The binder covered a patch near the N-terminus of a GP-PDE domain-containing protein from Alistipes: an exposed strand, the helix beside it and neighbouring loops. All structures and binding outcomes described here were computed predictions, not measurements.

Target sequence: MEYIAFDYTTCKRIVNALPGAMVQYLNGDLAPAAVRQDGIGGIDYRFSAYSGNPGWVKEAHVNGMVTNVWTVDTVQDMMTCIAWGMDFITTNNPETLKELLTRTFVSAN

Starting binder: RLRLRVEIDDPDGVITDDDLRRVADFAERLLRDGRFPVASENPVPDLDDLPFPGKVKIFEYYDF

Predicted starting complex, target first:
Amino acid sequence: MEYIAFDYTTCKRIVNALPGAMVQYLNGDLAPAAVRQDGIGGIDYRFSAYSGNPGWVKEAHVNGMVTNVWTVDTVQDMMTCIAWGMDFITTNNPETLKELLTRTFVSAN
Amino acid sequence: RLRLRVEIDDPDGVITDDDLRRVADFAERLLRDGRFPVASENPVPDLDDLPFPGKVKIFEYYDF
Repeated sequence: MEYIAFDYTTCKRIVNALPGAMVQYLNGDLAPAAVRQDGIGGIDYRFSAYSGNPGWVKEAHVNGMVTNVWTVDTVQDMMTCIAWGMDFITTNNPETLKELLTRTFVSAN
Repeated sequence: RLRLRVEIDDPDGVITDDDLRRVADFAERLLRDGRFPVASENPVPDLDDLPFPGKVKIFEYYDF
């Protein structure tokens, strides 16, 4: 079970109120190391945040964080996320992603 | 595997720490009961007794 929020203060409140809960920040405006310093265990950023900040997936992993990306619907962008080592990919095309990966989270309409 | 993602939208800080614990308890009960449709990017509709339904959305995902 995972908690997500766009509001950074809300992420910090959840971490403090629910010890041990997996919280992932959505807004994409902070480097992973800064997010980790506040005890937040994951990031769930839009694709452009990762493409605009090469190395953020690696930085998150070095800090022991989980990474997710949204919303990735093309084979080209899925392959880019796989190459980055993304842990989870949020997509409207889960069948396409499943063919490319063995370990993925999928979203479907 | 059924997984739940709980979105909290409370920028004004109306939800208290005790309210967050009630939401967590609700979500854990919901996950135990396993009554949800196939994975969706849309929130689960019409949840009985959901605390703060305007501020809390629950999504279900399946791990393939």

In the starting model, binder L4, V6 and I8 paired their backbone with target E2 and I4, strand against strand. The binder's helix laid L20 and A24 along target R13, I14, A17 and L18, while binder D10 and D17 formed salt bridges with target R13. Each step modified the working design, the best so far, and was compared with it.

## Step 1: R3L, V6I, I15W and Y61F

R3L, V6I, I15W and Y61F together gave a predicted loss and were dropped. In the binder's first strand, R3 had formed a salt bridge with target E2, which leucine cannot make, and V6 had rested against target M1 and Y3. The variant could not be placed reliably, so its contacts and the responsible replacement remained unknown.

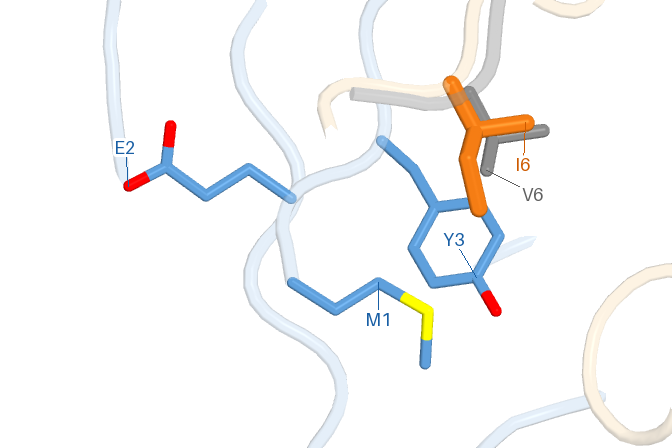
Binder V6I is shown with the old side chain in gray, the new one in orange, and target M1, E2 and Y3 in blue. The close-ups each come from a single predicted structure, whose polar contacts are dashed; the text goes by what most predictions agree on, which may be fewer bonds.

## Step 2: E7K and D10G

E7K with D10G came out behind in the prediction, leaving the starting binder in place. Binder E7 had lain against target I4, and loop residue D10 had linked to target T10 and R13. No dependable pose emerged, but glycine cannot keep the salt bridge to R13 and may have loosened the loop.

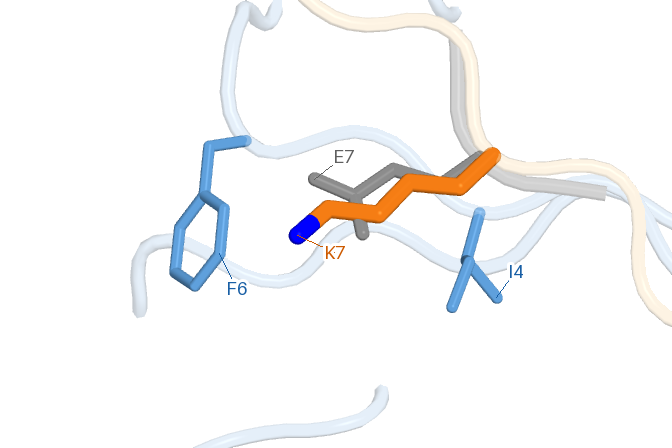
Binder E7K is shown with target I4 and F6.

## Step 3: R3P, R5Q, I8N and A27V

The combination of R3P, R5Q, I8N and A27V was predicted to be strongly deleterious and was discarded. Its placement was uncertain, although chemistry suggested several liabilities. Proline suits strands poorly, the arginines facing target E2 were gone, and polar asparagine replaced the isoleucine that had nestled against target T10 and I14.

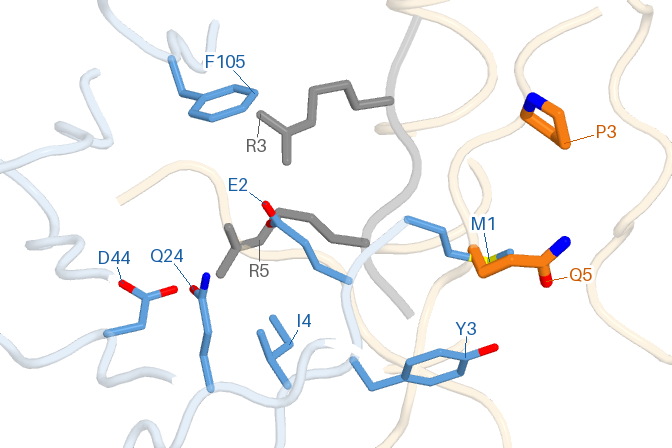
Binder R5Q and R3P are overlaid on the earlier pose, near target E2, Q24 and D44.

## Step 4: R5S, P11A, I15L and F26Y

With R5S, P11A, I15L and F26Y, the modelled interface improved, and this became the working design. Binder R5 had formed salt bridges with target E2 and D44 and a hydrogen bond with Q24; the short serine hydrogen-bonded to E2. Binder A11 settled against target D7, L15 kept the backbone bond to target R13, and position 26 stayed off the interface.

Elsewhere, binder R3, Y61 and F64 gained contact with target F88, T90 and P94, respectively, while binder V6 and E28 lost contact with target M1. A smaller residue at position 5 may have let the binder seat more closely.

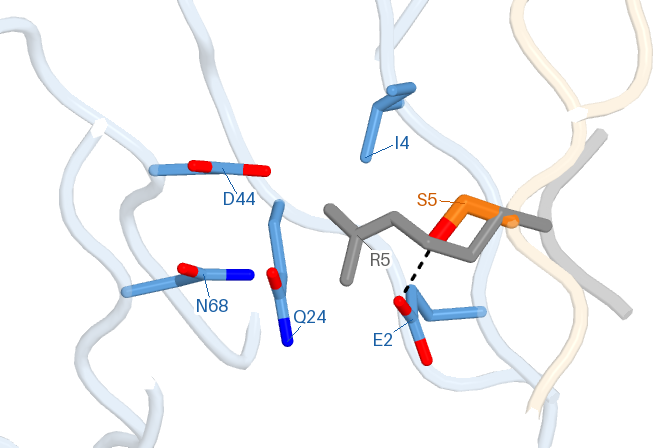
Binder R5S is shown with target E2, Q24 and D44.

## Step 5: A11P and Y62E

A11P and Y62E were predicted to be beneficial and were carried forward. The restored loop proline only grazed target D7 and T10. In the binder's second strand, Y62 had lacked a lasting partner, whereas E62 formed a salt bridge with target K98. That attraction plausibly outweighed repulsion from nearby target E95, though the glutamate was not tested alone.

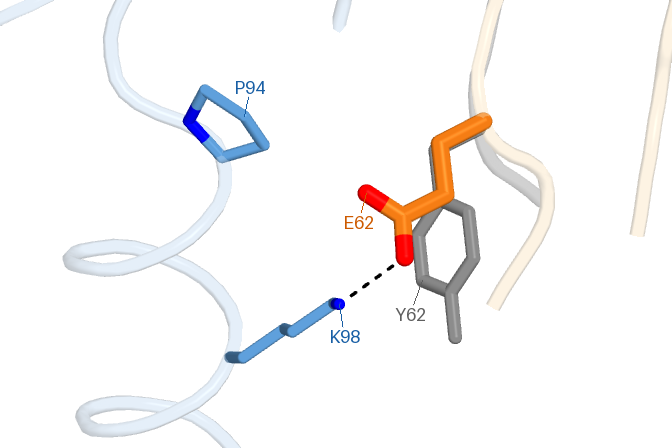
Binder Y62E is shown with target P94 and K98.

## Step 6: V6I and Y61F

Pairing V6I with Y61F produced a large predicted loss, and neither was kept. Binder I6 retained the strand pairing and reached target M1 as well as Y3. Binder F61 lay against target T90 as the tyrosine had, only without a hydroxyl. These contacts did not explain the loss.

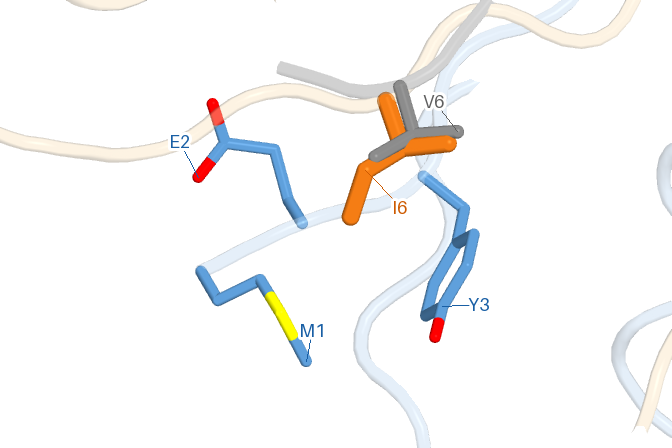
Binder V6I is shown with target M1, E2 and Y3.

## Step 7: S5R and V6I

S5R with V6I came out far behind in the prediction and was set aside. Binder R5 regained its links to target E2, Q24 and D44, and I6 reached target M1. However, binder Y61 left target T90, and binder R3 no longer lay against target E2. The long arginine may have disturbed the surrounding fit.

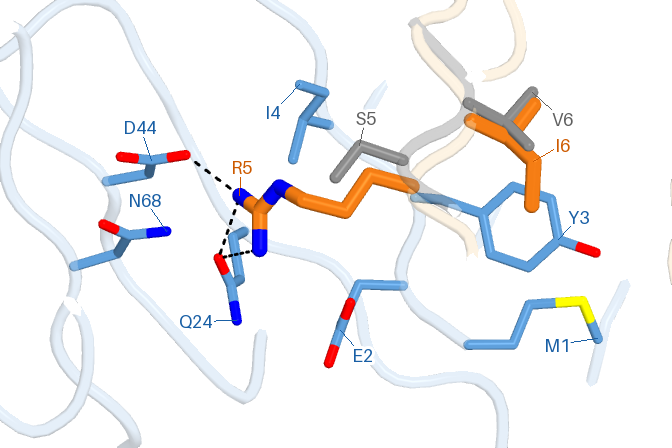
Binder V6I and S5R are shown with target M1, E2, Y3 and D44.

## Step 8: V6I and L31M

V6I and L31M brought a predicted gain and entered the working design. Isoleucine, one carbon larger than valine, added hydrophobic contact with target M1. In the binder's helix, M31 only brushed that same residue, as leucine had. Because V6I had also appeared in losing variants, the gain could not be assigned to it alone.

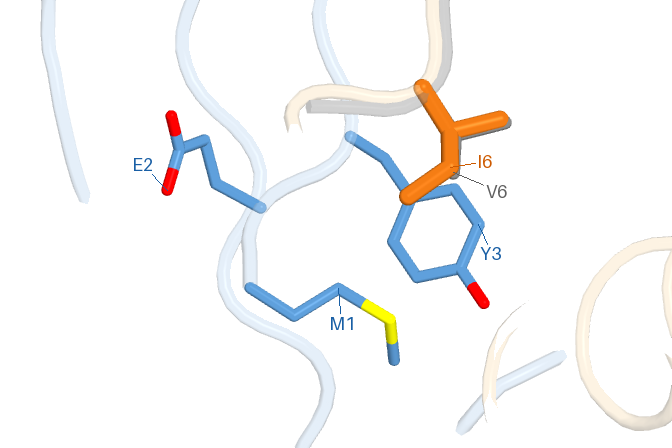
Binder V6I appears beside target M1, E2 and Y3.

## Step 9: S5R and A39P

S5R and A39P were predicted to destabilize the complex greatly and were rejected. Binder position 5 exchanged its hydrogen bond to target E2 for a salt bridge with target D44 and a hydrogen bond to target T90. Meanwhile, binder R3 and Y61 lost contact with target F88 and T90, respectively. Binder loop position 39 had no regular partner in either form.

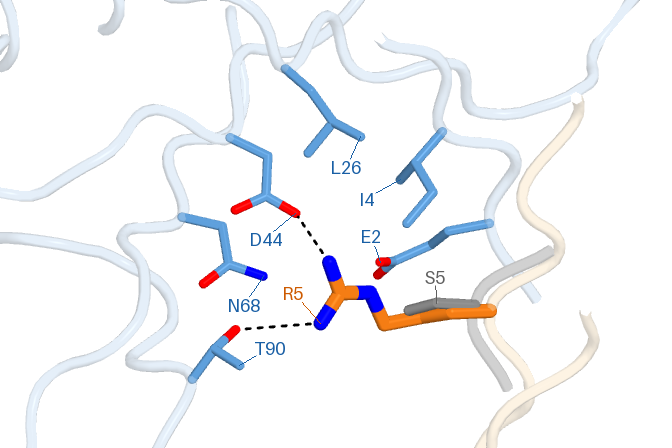
Binder S5R is shown with target E2, D44 and T90.

## Step 10: S5R and D25A

Under S5R and D25A, the modelled interface deteriorated sharply, so the working design stood. Where serine had engaged target E2, arginine also reached target I4, Q24 and D44. Binder helix position 25 stayed out of contact. The contacts gave no clear cause, though confining a large, flexible, charged side chain can cost more than its salt bridges return.

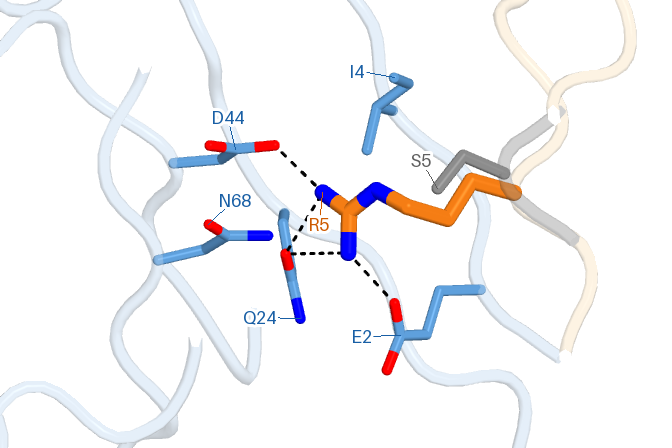
Binder S5R is shown with target E2, I4, Q24 and D44.

## Step 11: S5R, M31L, S40D and E41G

A large predicted loss followed S5R, M31L, S40D and E41G, and none was retained. Binder R5 again bridged target E2 and D44, while binder Y61 parted from target T90. Glycine removed the contact between binder loop residue E41 and target N92. Binder positions 31 and 40 remained peripheral, making the arginine and glycine the likelier causes.

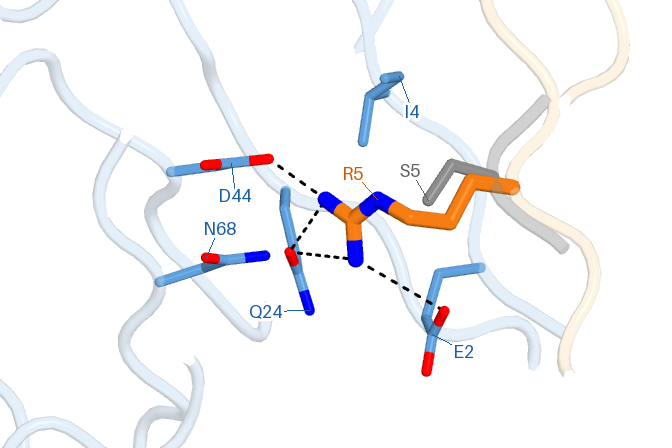
Binder S5R appears among target E2, Q24, D44 and N68.

## Step 12: L4V, L15R, D17S and D63E

L4V, L15R, D17S and D63E fell far behind in the prediction and were dropped. Binder L4 and L15 had made backbone bonds to target E2 and R13, while D63 had only skimmed target F88. The new pose was unreliable, but removing the charge of binder D17 and adding an arginine nearby may have made the surroundings of target R13 less hospitable.

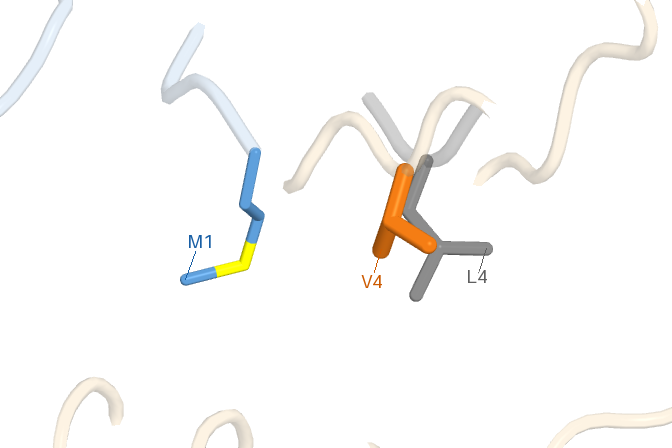
Binder L4V is shown with target M1.

## Step 13: I6M and E62D

I6M with E62D was predicted to be highly deleterious and was not adopted. Binder M6 kept the isoleucine's partners, and D62 still paired with target K98 while avoiding target E95. Binder I8 even gained contact with target Y3, and binder D9 with target A5 and F6. The contacts left the result unexplained; flexible methionine may support the strand less well than beta-branched isoleucine.

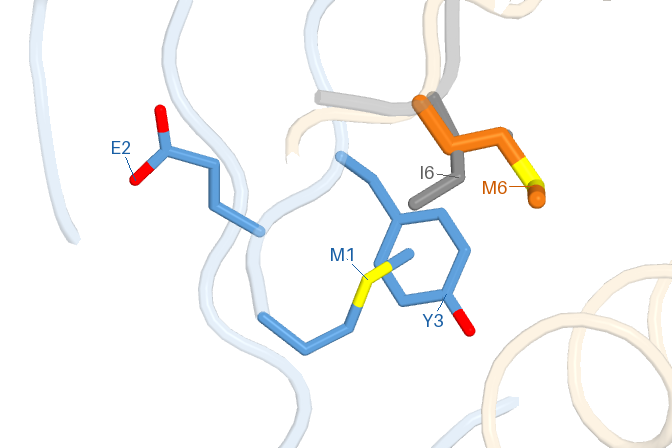
Binder I6M is shown with target M1, E2 and Y3.

## Step 14: S5R and Y61F

Combining S5R and Y61F led to a large predicted loss, and the working design stayed unchanged. Arginine extended binder position 5 beyond target E2 to Q24 and D44, while binder F61 remained against target T90. No lost contact accounted for the outcome, but each replacement had so far appeared only in losing variants.

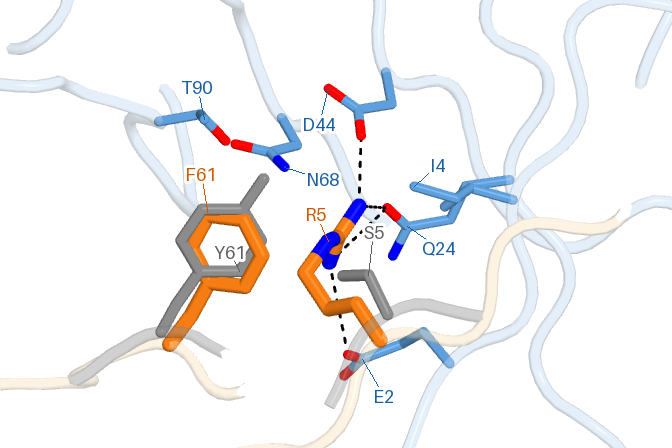
Binder S5R and Y61F are shown with target E2, D44 and T90.

## Step 15: A24P and E62S

With A24P and E62S, the modelled interface deteriorated greatly, and both were discarded. Binder S62 gave up the salt bridge to target K98. Binder P24 still touched target L18, but proline lacks the amide hydrogen a helix needs. Consistent with a shifted helix, binder D17 and L20 lost contact with target A17 and I14, respectively, while binder R21 met target A17.

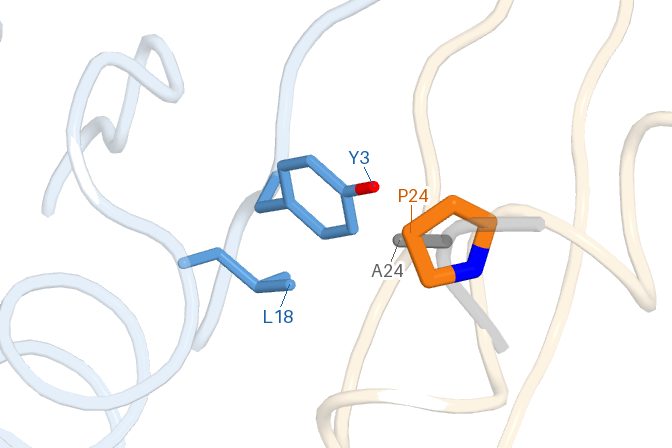
Binder A24P is shown with target Y3 and L18.

## Step 16: L4R, D17V, A24Y and S40Q

L4R, D17V, A24Y and S40Q were predicted to destabilize the complex severely and were not kept. Binder V17 lost the salt bridge to target R13, and bulky Y24 met target M1 and Y3 instead of L18. Binder R4 kept its backbone pairing and also touched target M1, while Q40 stayed clear. Binder R3 moved from target F88 to Q24 and D44, and binder S5 lost target E2, suggesting that crowding had rearranged the strand's contacts.

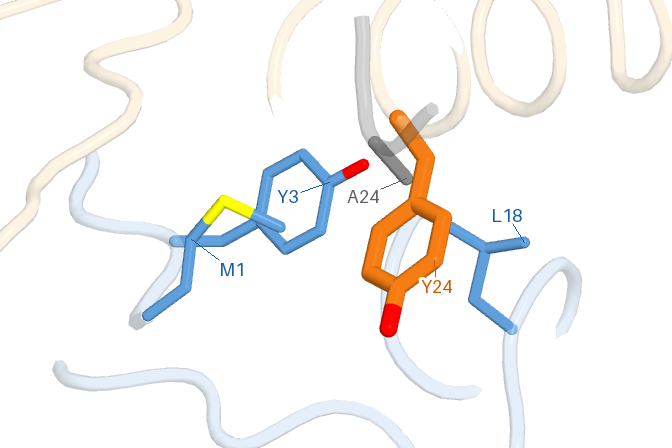
Binder A24Y is shown with target M1, Y3 and L18.

## Step 17: L4S and L20Y

L4S with L20Y came out far behind in the prediction and was rejected. Binder S4 preserved the backbone bond to target E2, and Y20 covered target R13, I14 and A17 as leucine had. Binder M31 gained contact with target M1, but binder D17 lost its salt bridge to target R13, perhaps displaced by the larger ring.

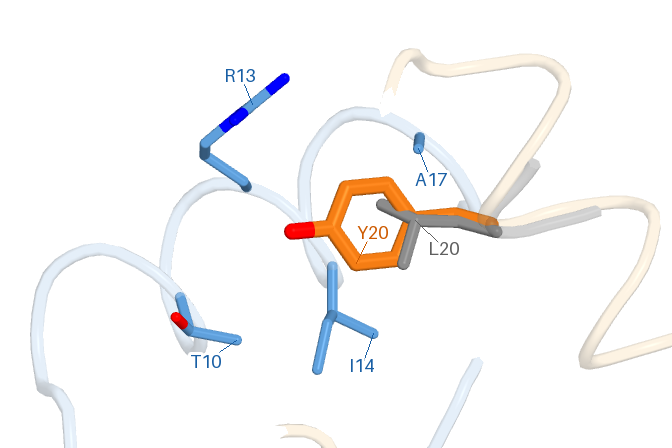
Binder L20Y is shown with target R13, I14 and A17.

## The resulting design

The best design came from step 8 and finished far ahead of the start in the prediction, with a confidently modelled interface. It carried R5S, V6I, I15L, F26Y, L31M and Y62E.

Final binder: RLRLSIEIDDPDGVLTDDDLRRVADYAERLMRDGRFPVASENPVPDLDDLPFPGKVKIFEYEDF

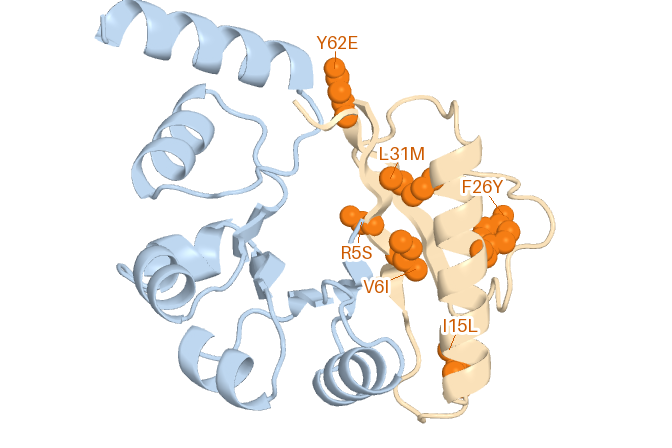
The final complex is shown with the target in pale blue, the binder in pale orange, and side chains that differ from the start as orange spheres.

## What the predictions favored

Replacements always came in groups, so preferences at single positions were inferences. The predictions favored a binder strand paired with target E2 and I4, carrying arginine at position 3, a small polar serine at 5, and beta-branched hydrophobic residues at 6 and 8. Against the target helix, they favored binder L20 and a compact A24, with acidic residues at 10 and 17 for target R13. Near the binder's C-terminus, they favored Y61 against target T90, E62 paired with target K98, and aromatic F64 against target P94, L97, K98 and L101.

The clearest replacement to avoid was S5R, which accompanied a large predicted loss every time despite its added salt bridges. The predictions also disfavored variants containing Y61F, proline in the binder's first strand or helix, tyrosine at binder position 20 or 24, or the loss of an acidic partner for target R13.